The target is an RNA polymerase sigma factor 70 region 4 type 2 domain-containing protein from Eubacteriales.

Target sequence: MDRAHWTPEDLARGYAREEGGYRCAACGRLFEEGEVYPSGGRFYTASRAVALHLEREHPDYLQTGLIDSDSKYNTLTRNQRRLYALFAQGLPDKEVAARLGVSVSTVRHQKFVFREKAKQARHYLAIYEGVFGCCSTDGAIVALCERAEEVDGQ

Starting minibinder sequence: SARRRARREFIRDYLEFLVDDMGLTSEEVAVVAARVERIAEENPDMSNDELFERGMKIVDEVQQ

Computed backbone of the complex, before any changes:
Amino acid sequence: MDRAHWTPEDLARGYAREEGGYRCAACGRLFEEGEVYPSGGRFYTASRAVALHLEREHPDYLQTGLIDSDSKYNTLTRNQRRLYALFAQGLPDKEVAARLGVSVSTVRHQKFVFREKAKQARHYLAIYEGVFGCCSTDGAIVALCERAEEVDGQ
Amino acid sequence: SARRRARREFIRDYLEFLVDDMGLTSEEVAVVAARVERIAEENPDMSNDELFERGMKIVDEVQQ
Repeated sequence: MDRAHWTPEDLARGYAREEGGYRCAACGRLFEEGEVYPSGGRFYTASRAVALHLEREHPDYLQTGLIDSDSKYNTLTRNQRRLYALFAQGLPDKEVAARLGVSVSTVRHQKFVFREKAKQARHYLAIYEGVFGCCSTDGAIVALCERAEEVDGQ
Repeated sequence: SARRRARREFIRDYLEFLVDDMGLTSEEVAVVAARVERIAEENPDMSNDELFERGMKIVDEVQQ
């Protein structure tokens, strides 16, 4: 499946619903619906298993699989990627500023700019999906349902 | 005017940022808002970037 059509939530968390289960974006492993996944003395559904798998086996997914992605849709500059990578580590603003050799105010201003960009992106997505298609909070599930419903008559 | 509306929208977005990302309380935001709005009124040609910088100095004072 082309990940360019994953929801923002699926892209950020690193897995998406596919037919038959959940796909890890980092390694491509499928966690099959209906199987039980033992871990640490507990048993997990496929959706919980893939989330734990990402935390344990791909803890750097957000940085390597998204922030630093070579996708043509990744328009972040080198400086923006470095800044996001530091934020993704959860560092306080003062520590981020120290590592970049800039003022704390510069770091905070960039956080504000990123927040405003996220609002703009959400608004654009709403326009596009309102005009050309249905938006979904779980796009993989909705897309599967729509394809199944439209096989005969659309 | 469009410039005054854009300035008011910037200040609103800035104050929301203070709550959402910097965790200021309502009381702290009210203090910063009053001072930032006064600066903006006294300096109509000041850029929004400079106003942001002035606002962050006030935030530092309020949170000490």

All structures and outcomes described here are computed predictions, and none has been measured.

Glu16→Val is predicted to render the binder less potent at binding the target. In helix 1 of the starting design, which serves as the template, Glu16 forms salt bridges with the target's Arg115 and Lys119. The mutant has no reliably modelled pose, but a short, uncharged valine could make neither bridge, which plausibly accounts for the decline. Glu16 stays.

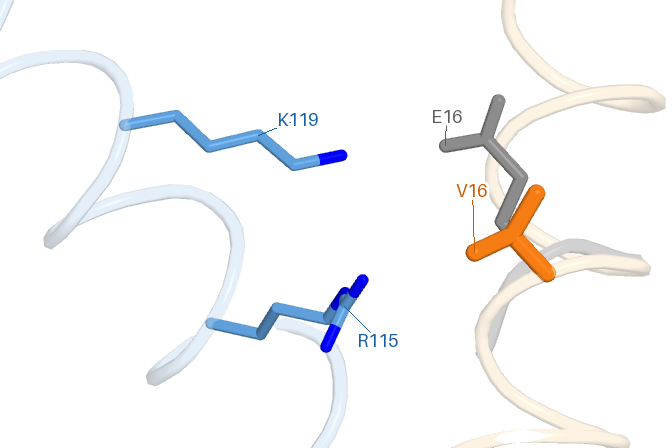
Glu16→Val beside target Arg115 and Lys119, with the old side chain in gray, the new one in orange and target residues in blue. Dashes in these pictures mark polar contacts in a single prediction; the text counts only contacts that most of the models share.

For Met22→Trp, predicted affinity is essentially flat. Met22, in helix 1, rests against target Arg108, and the larger indole reaches target Asp93 and Lys111 as well. A wider footprint evidently need not be a more favorable one, and the template keeps its methionine.

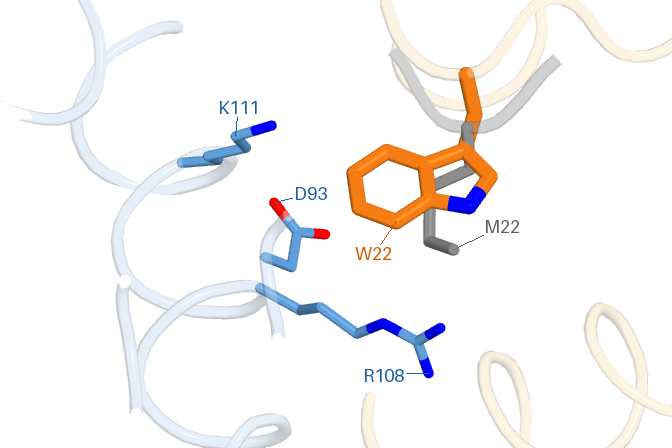
Met22→Trp with target Asp93, Arg108 and Lys111.

When Tyr14→Glu is applied, binding is expected to weaken. Tyr14, in helix 1, only grazes target Phe112, and the mutant cannot be placed with confidence. So marginal a contact hardly explains the result; the ring may support the binder's own fold, or a carboxylate may be unwelcome near the target's phenyl group. Tyr14 is retained.

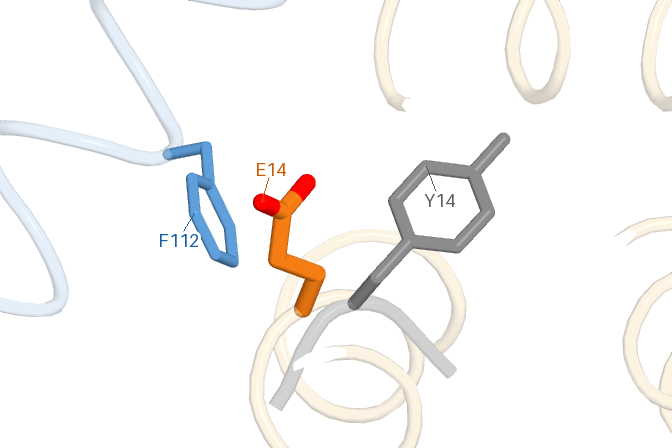
Tyr14→Glu, superimposed on the template's pose, near target Phe112.

Together, Glu16→Asp, Phe17→Asp and Glu53→His make the binder less potent in the prediction. In the template, Glu16 pairs with target Arg115 and Lys119, its helix 1 neighbor Phe17 lies against target Lys111, Phe112 and Arg115, and Glu53 in helix 3 hydrogen-bonds to target Ser105. The mutant's binding geometry is uncertain. Trading a phenyl ring for a small anion is the most drastic change, but the three effects cannot be separated, and none of the substitutions is kept.

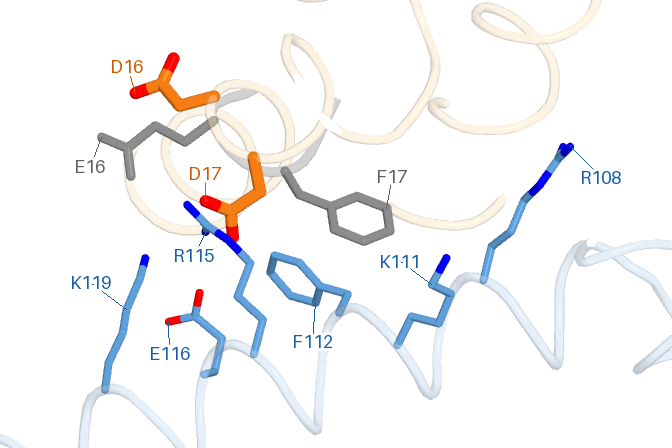
Phe17→Asp and Glu16→Asp, laid onto the template's pose, with target Arg108, Lys111, Phe112, Arg115, Glu116 and Lys119.

For the mutant combining Glu16→Asp, Asp20→Trp and Glu53→Leu, predicted affinity is down. Asp20, in helix 1, both leans on target Arg115 and forms a salt bridge with it. No dependable pose emerges for the mutant. Chemically, it shortens the acid at position 16, removes the charge at 20 and gives up the group at 53 that bonds to target Ser105. Any of these could contribute, and the template is unchanged.

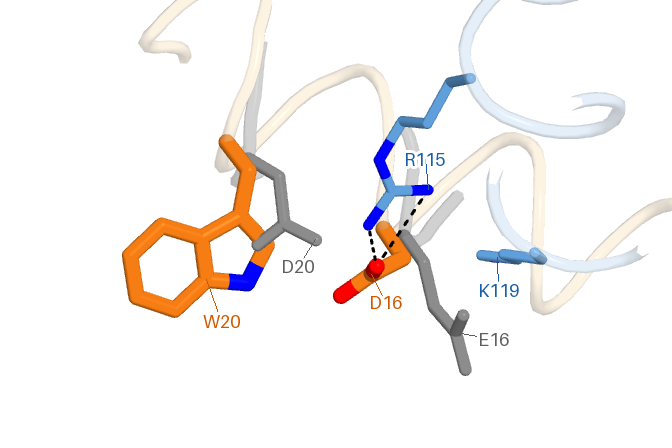
Glu16→Asp and Asp20→Trp with target Arg115 and Lys119.

With Glu41→Ala applied, modelled binding should persist much as before. Position 41 lies in helix 2, and neither side chain makes a lasting contact with the target, which fits the indifference to losing a charge here. The substitution is not carried forward.

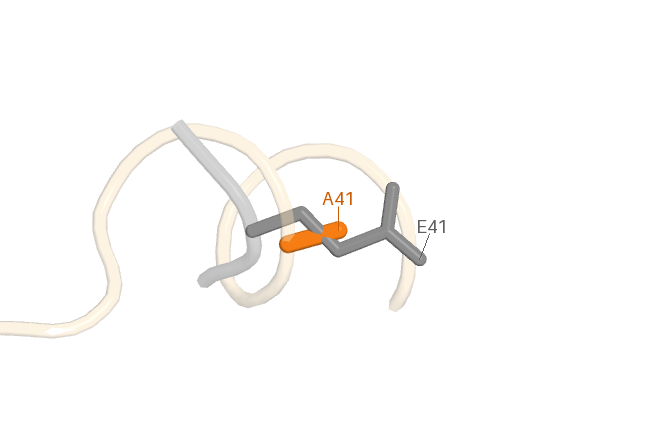
Glu41→Ala, with no target residue close enough to be drawn.

Glu53→Phe is predicted to render the binder more potent. The glutamate in helix 3 offers a hydrogen bond to target Ser105, whereas the phenylalanine lies against both Ser105 and His109 of the target. A surface hydrogen bond competes with water and often yields little, so covering these residues with a flat, nonpolar ring is probably the better exchange. This mutant becomes the template.

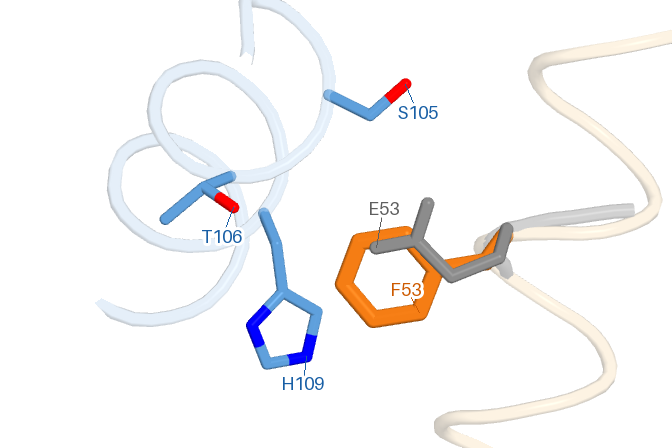
Glu53→Phe with target Ser105, Thr106 and His109.

For Phe10→Ile, computed affinity is sharply down. Phe10, in helix 1, meets target Phe112 in a contact between two aromatic side chains, and the mutant has no trustworthy placement on the target. Isoleucine is also hydrophobic, so the size of the loss suggests that the reach and flat shape of the ring matter. Phe10 stays.

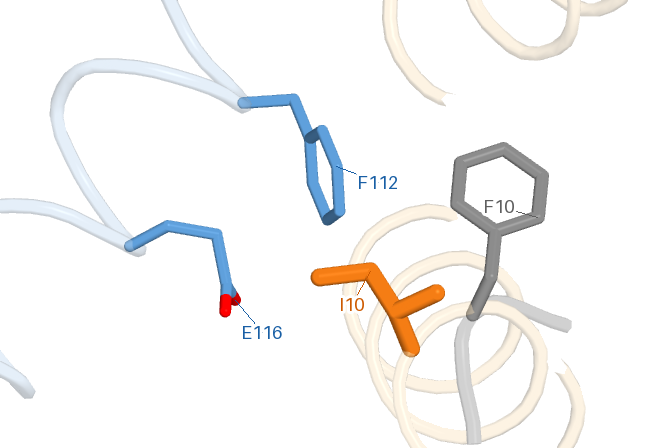
Phe10→Ile with target Phe112 and Glu116.

When Asp13→Val is applied, binding is expected to remain about the same. Asp13, in helix 1, touches target Phe112 and Glu116 and has mixed electrostatics, forming a salt bridge with target Lys119 while sitting close to the like charge of Glu116. Valine still touches Phe112 and Glu116 but sheds both the attraction and the repulsion, which may roughly cancel. The template keeps Asp13.

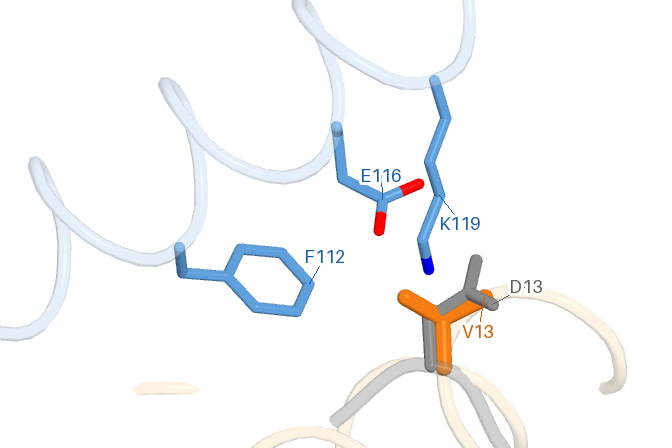
Asp13→Val with target Phe112, Glu116 and Lys119.

Phe17→Trp lowers the binder's predicted potency. In the current template, Phe17 extends from helix 1 to nestle among target Arg108, Lys111, Phe112 and Arg115. Tryptophan holds on to Arg108 and Phe112 but loses the other two. The hydrocarbon stems of lysine and arginine can cradle a ring, and this site appears to fit a phenyl group better than the bulkier indole. Phe17 is retained.

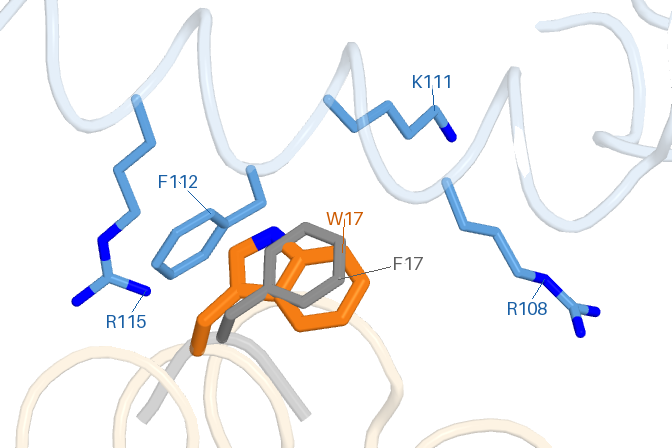
Phe17→Trp with target Arg108, Lys111, Phe112 and Arg115.

For Asp49→Leu, predicted affinity falls. Asp49, in helix 3, hydrogen-bonds to target His109; leucine remains in contact with the histidine but has no polar group to offer it. The bond therefore seems worth more than nonpolar contact at this position, in contrast to the exchange made with Phe53. Asp49 remains in the template.

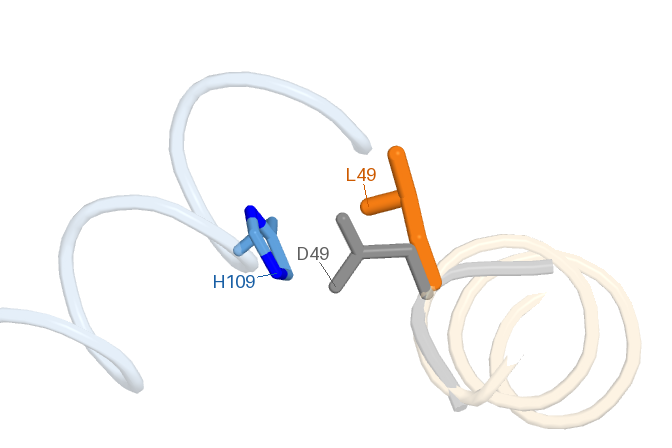
Asp49→Leu with target His109.

When Phe17→Met is applied, modelled binding should weaken greatly. The substitution removes the ring that lies among target Arg108, Lys111, Phe112 and Arg115, and the mutant's pose is left unresolved. Methionine is nonpolar but slender and flexible, and probably cannot present the broad, rigid face that these neighbors share. The template stands.

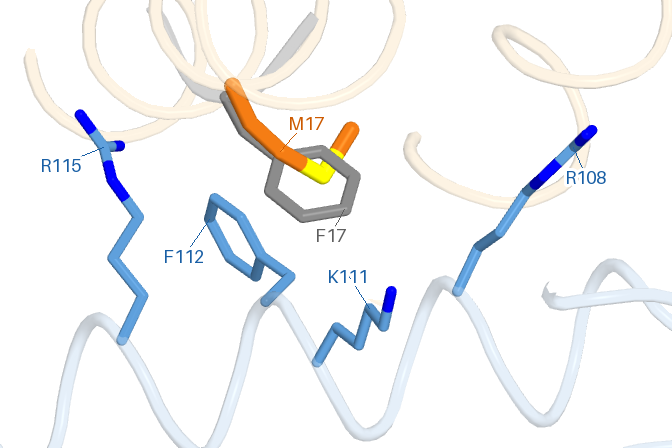
Phe17→Met with target Arg108, Lys111, Phe112 and Arg115.

Phe53→Leu is predicted to leave the binder less potent. From helix 3, leucine still reaches target Ser105 but lacks the phenylalanine's contact with target His109. This suggests that the value of Phe53 lies in the meeting of its ring with the histidine, beyond simple hydrophobicity. Phe53 is kept.

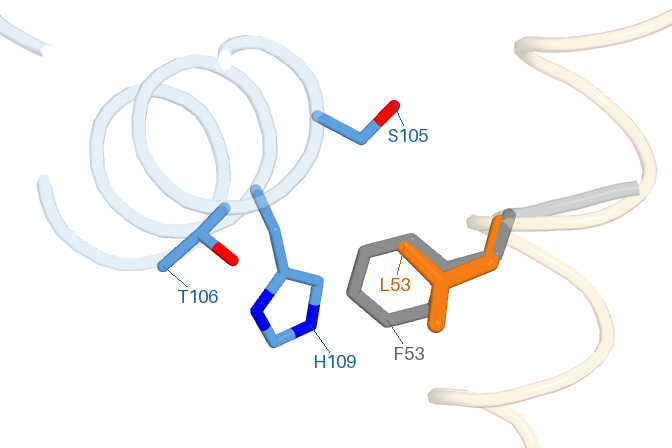
Phe53→Leu with target Ser105, Thr106 and His109.

For Phe17→Asp on its own, computed affinity is steeply down. Of the ring's target neighbors, Arg108, Lys111 and Arg115 are cationic, yet offering them an anion yields no convincing complex. The likely inference is that this position needs an aromatic surface against their side chains and target Phe112, which a small, strongly hydrated carboxylate cannot supply. Phe17 stays.

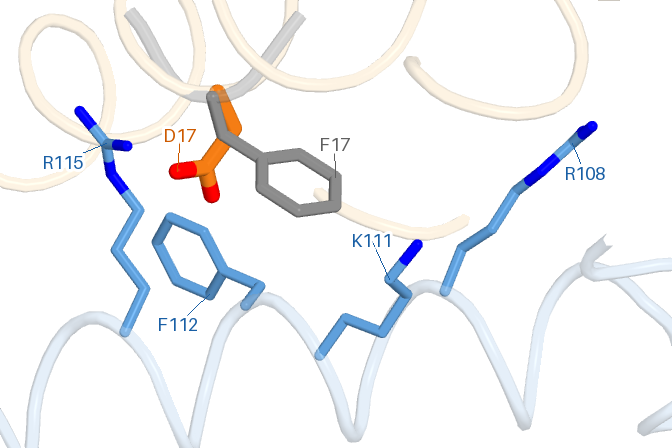
Phe17→Asp, superimposed on the template's pose, with target Arg108, Lys111, Phe112 and Arg115.

When Phe10→Val, Asp20→Ala and Phe53→Tyr are applied together, binding is expected to weaken severely. Helix 1 loses a ring that meets target Phe112 and an acid that pairs with target Arg115, while the helix 3 ring beside target Ser105 and His109 gains a hydroxyl. The new contacts cannot be assigned with confidence. The result of Phe10→Ile makes position 10 a reasonable suspect, but the other two substitutions have not been isolated. None is adopted.

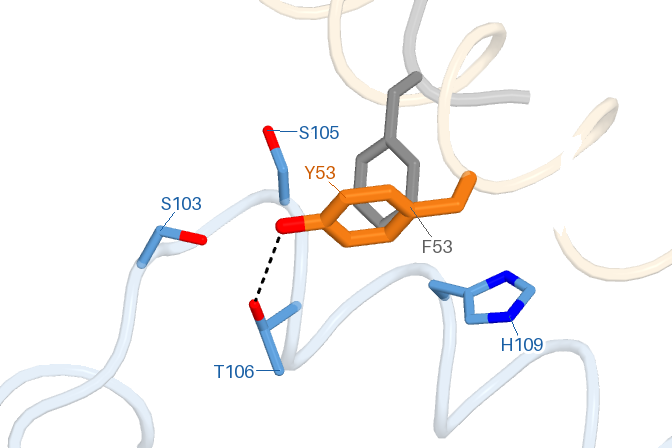
Phe53→Tyr with target Ser103, Ser105, Thr106 and His109.

Met56→Asp renders the binder more potent in the prediction. In the template, Met56 of helix 3 only brushes target Ser105 and Arg108. Aspartate settles against Ser105, hydrogen-bonds to it and forms a salt bridge with Arg108. The gain probably comes from replacing a loosely engaged nonpolar chain with one that complements both polar neighbors. The mutant, carrying Phe53 and Asp56, becomes the template.

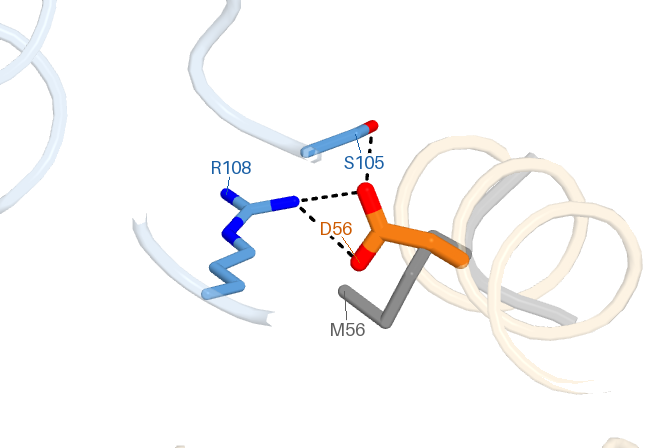
Met56→Asp with target Ser105 and Arg108.

For Val59→Ala, predicted affinity is about level. Neither side chain at this helix 3 position engages the target consistently. Elsewhere, the binder's Phe17 picks up a contact with target Arg108, without evident benefit, and the template keeps Val59.

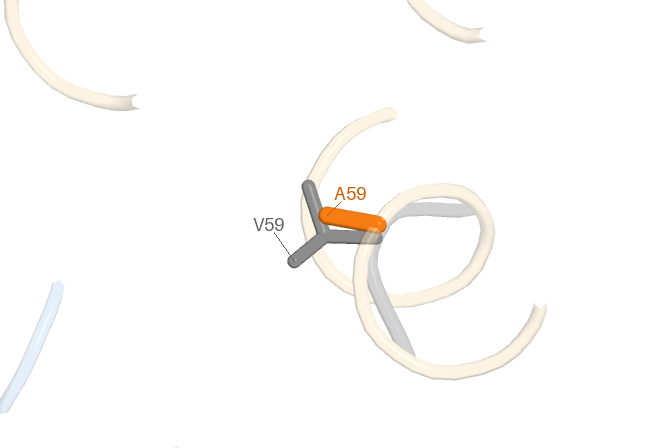
Val59→Ala, with no target residue near enough to be shown.

When Asp13→Ser, Asp21→Glu and Asp60→Glu are applied together, modelled binding should strengthen. In helix 1, Ser13 preserves the contact with target Phe112, giving up both the salt bridge to target Lys119 and the close approach to the like-charged target Glu116. Glu21 in helix 1 and Glu60 in helix 3 maintain the aspartates' salt bridges, to target Arg115 and Arg108 respectively. The longer acids may reach their partners more easily, and glutamate generally suits a helix better than aspartate. Relief of repulsion may also help, although Asp13→Val removes the same charge without a gain. No single substitution can take the credit, and all three enter the template.

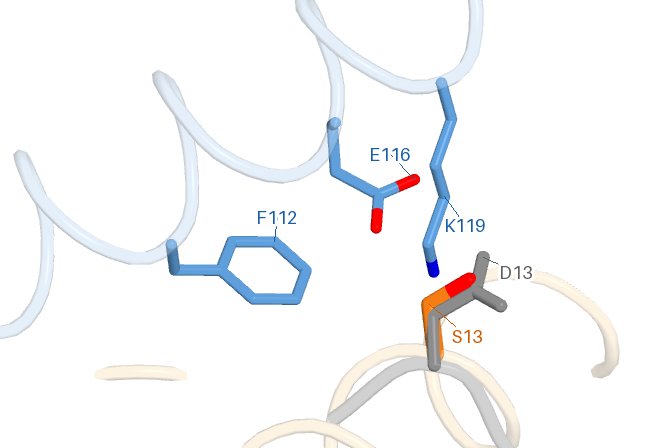
Asp13→Ser with target Phe112, Glu116 and Lys119.

This mutant is the best design overall. It differs from the start by Asp13→Ser, Asp21→Glu, Glu53→Phe, Met56→Asp and Asp60→Glu, is predicted to bind far better, and has a confidently modelled interface.

Final sequence: SARRRARREFIRSYLEFLVDEMGLTSEEVAVVAARVERIAEENPDMSNDELFFRGDKIVEEVQQ

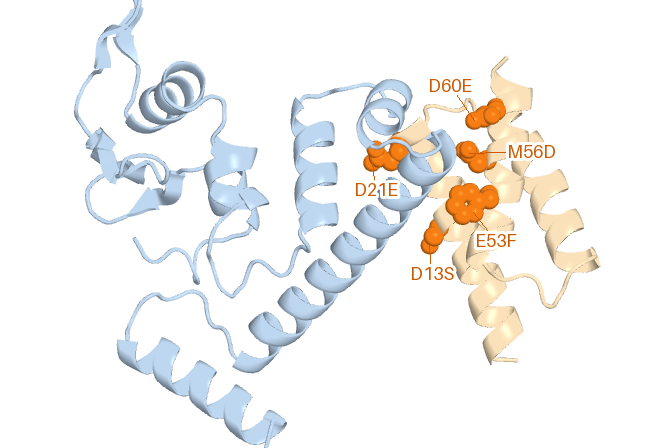
The whole final complex, with the target in pale blue, the binder in pale orange and the side chains that differ from the start as orange spheres.

The predictions favor a binder that sets phenylalanines from helices 1 and 3 against the target's helical surface from Ser105 to Lys119. Binder Phe10 and Phe17, both touching target Phe112, appear the most demanding: isoleucine at 10 and methionine or aspartate at 17 are very costly, and even tryptophan at 17 falls short. Phenylalanine is also preferred to glutamate or leucine at 53, where it reaches target His109. Binder Phe52 spans target Arg108, His109 and Phe112, although its importance is untested.

Around these rings, the predictions favor acids with definite partners. Binder Glu16 pairs with target Lys119, Asp20 and Glu21 with target Arg115, and Asp56 and Glu60 with target Arg108, while Asp49 and Asp56 hydrogen-bond to target His109 and Ser105 respectively. Position 13, close to target Glu116, needs no charge and accepts a small neutral side chain.

The changes to avoid are nonpolar replacements such as valine at 16 or leucine at 49, acids in place of the rings at 14 and 17, and nonaromatic substitutes for the phenylalanines at 10, 17 and 53. Extra bulk at 22 and alanine at 41 or 59 bring no predicted advantage.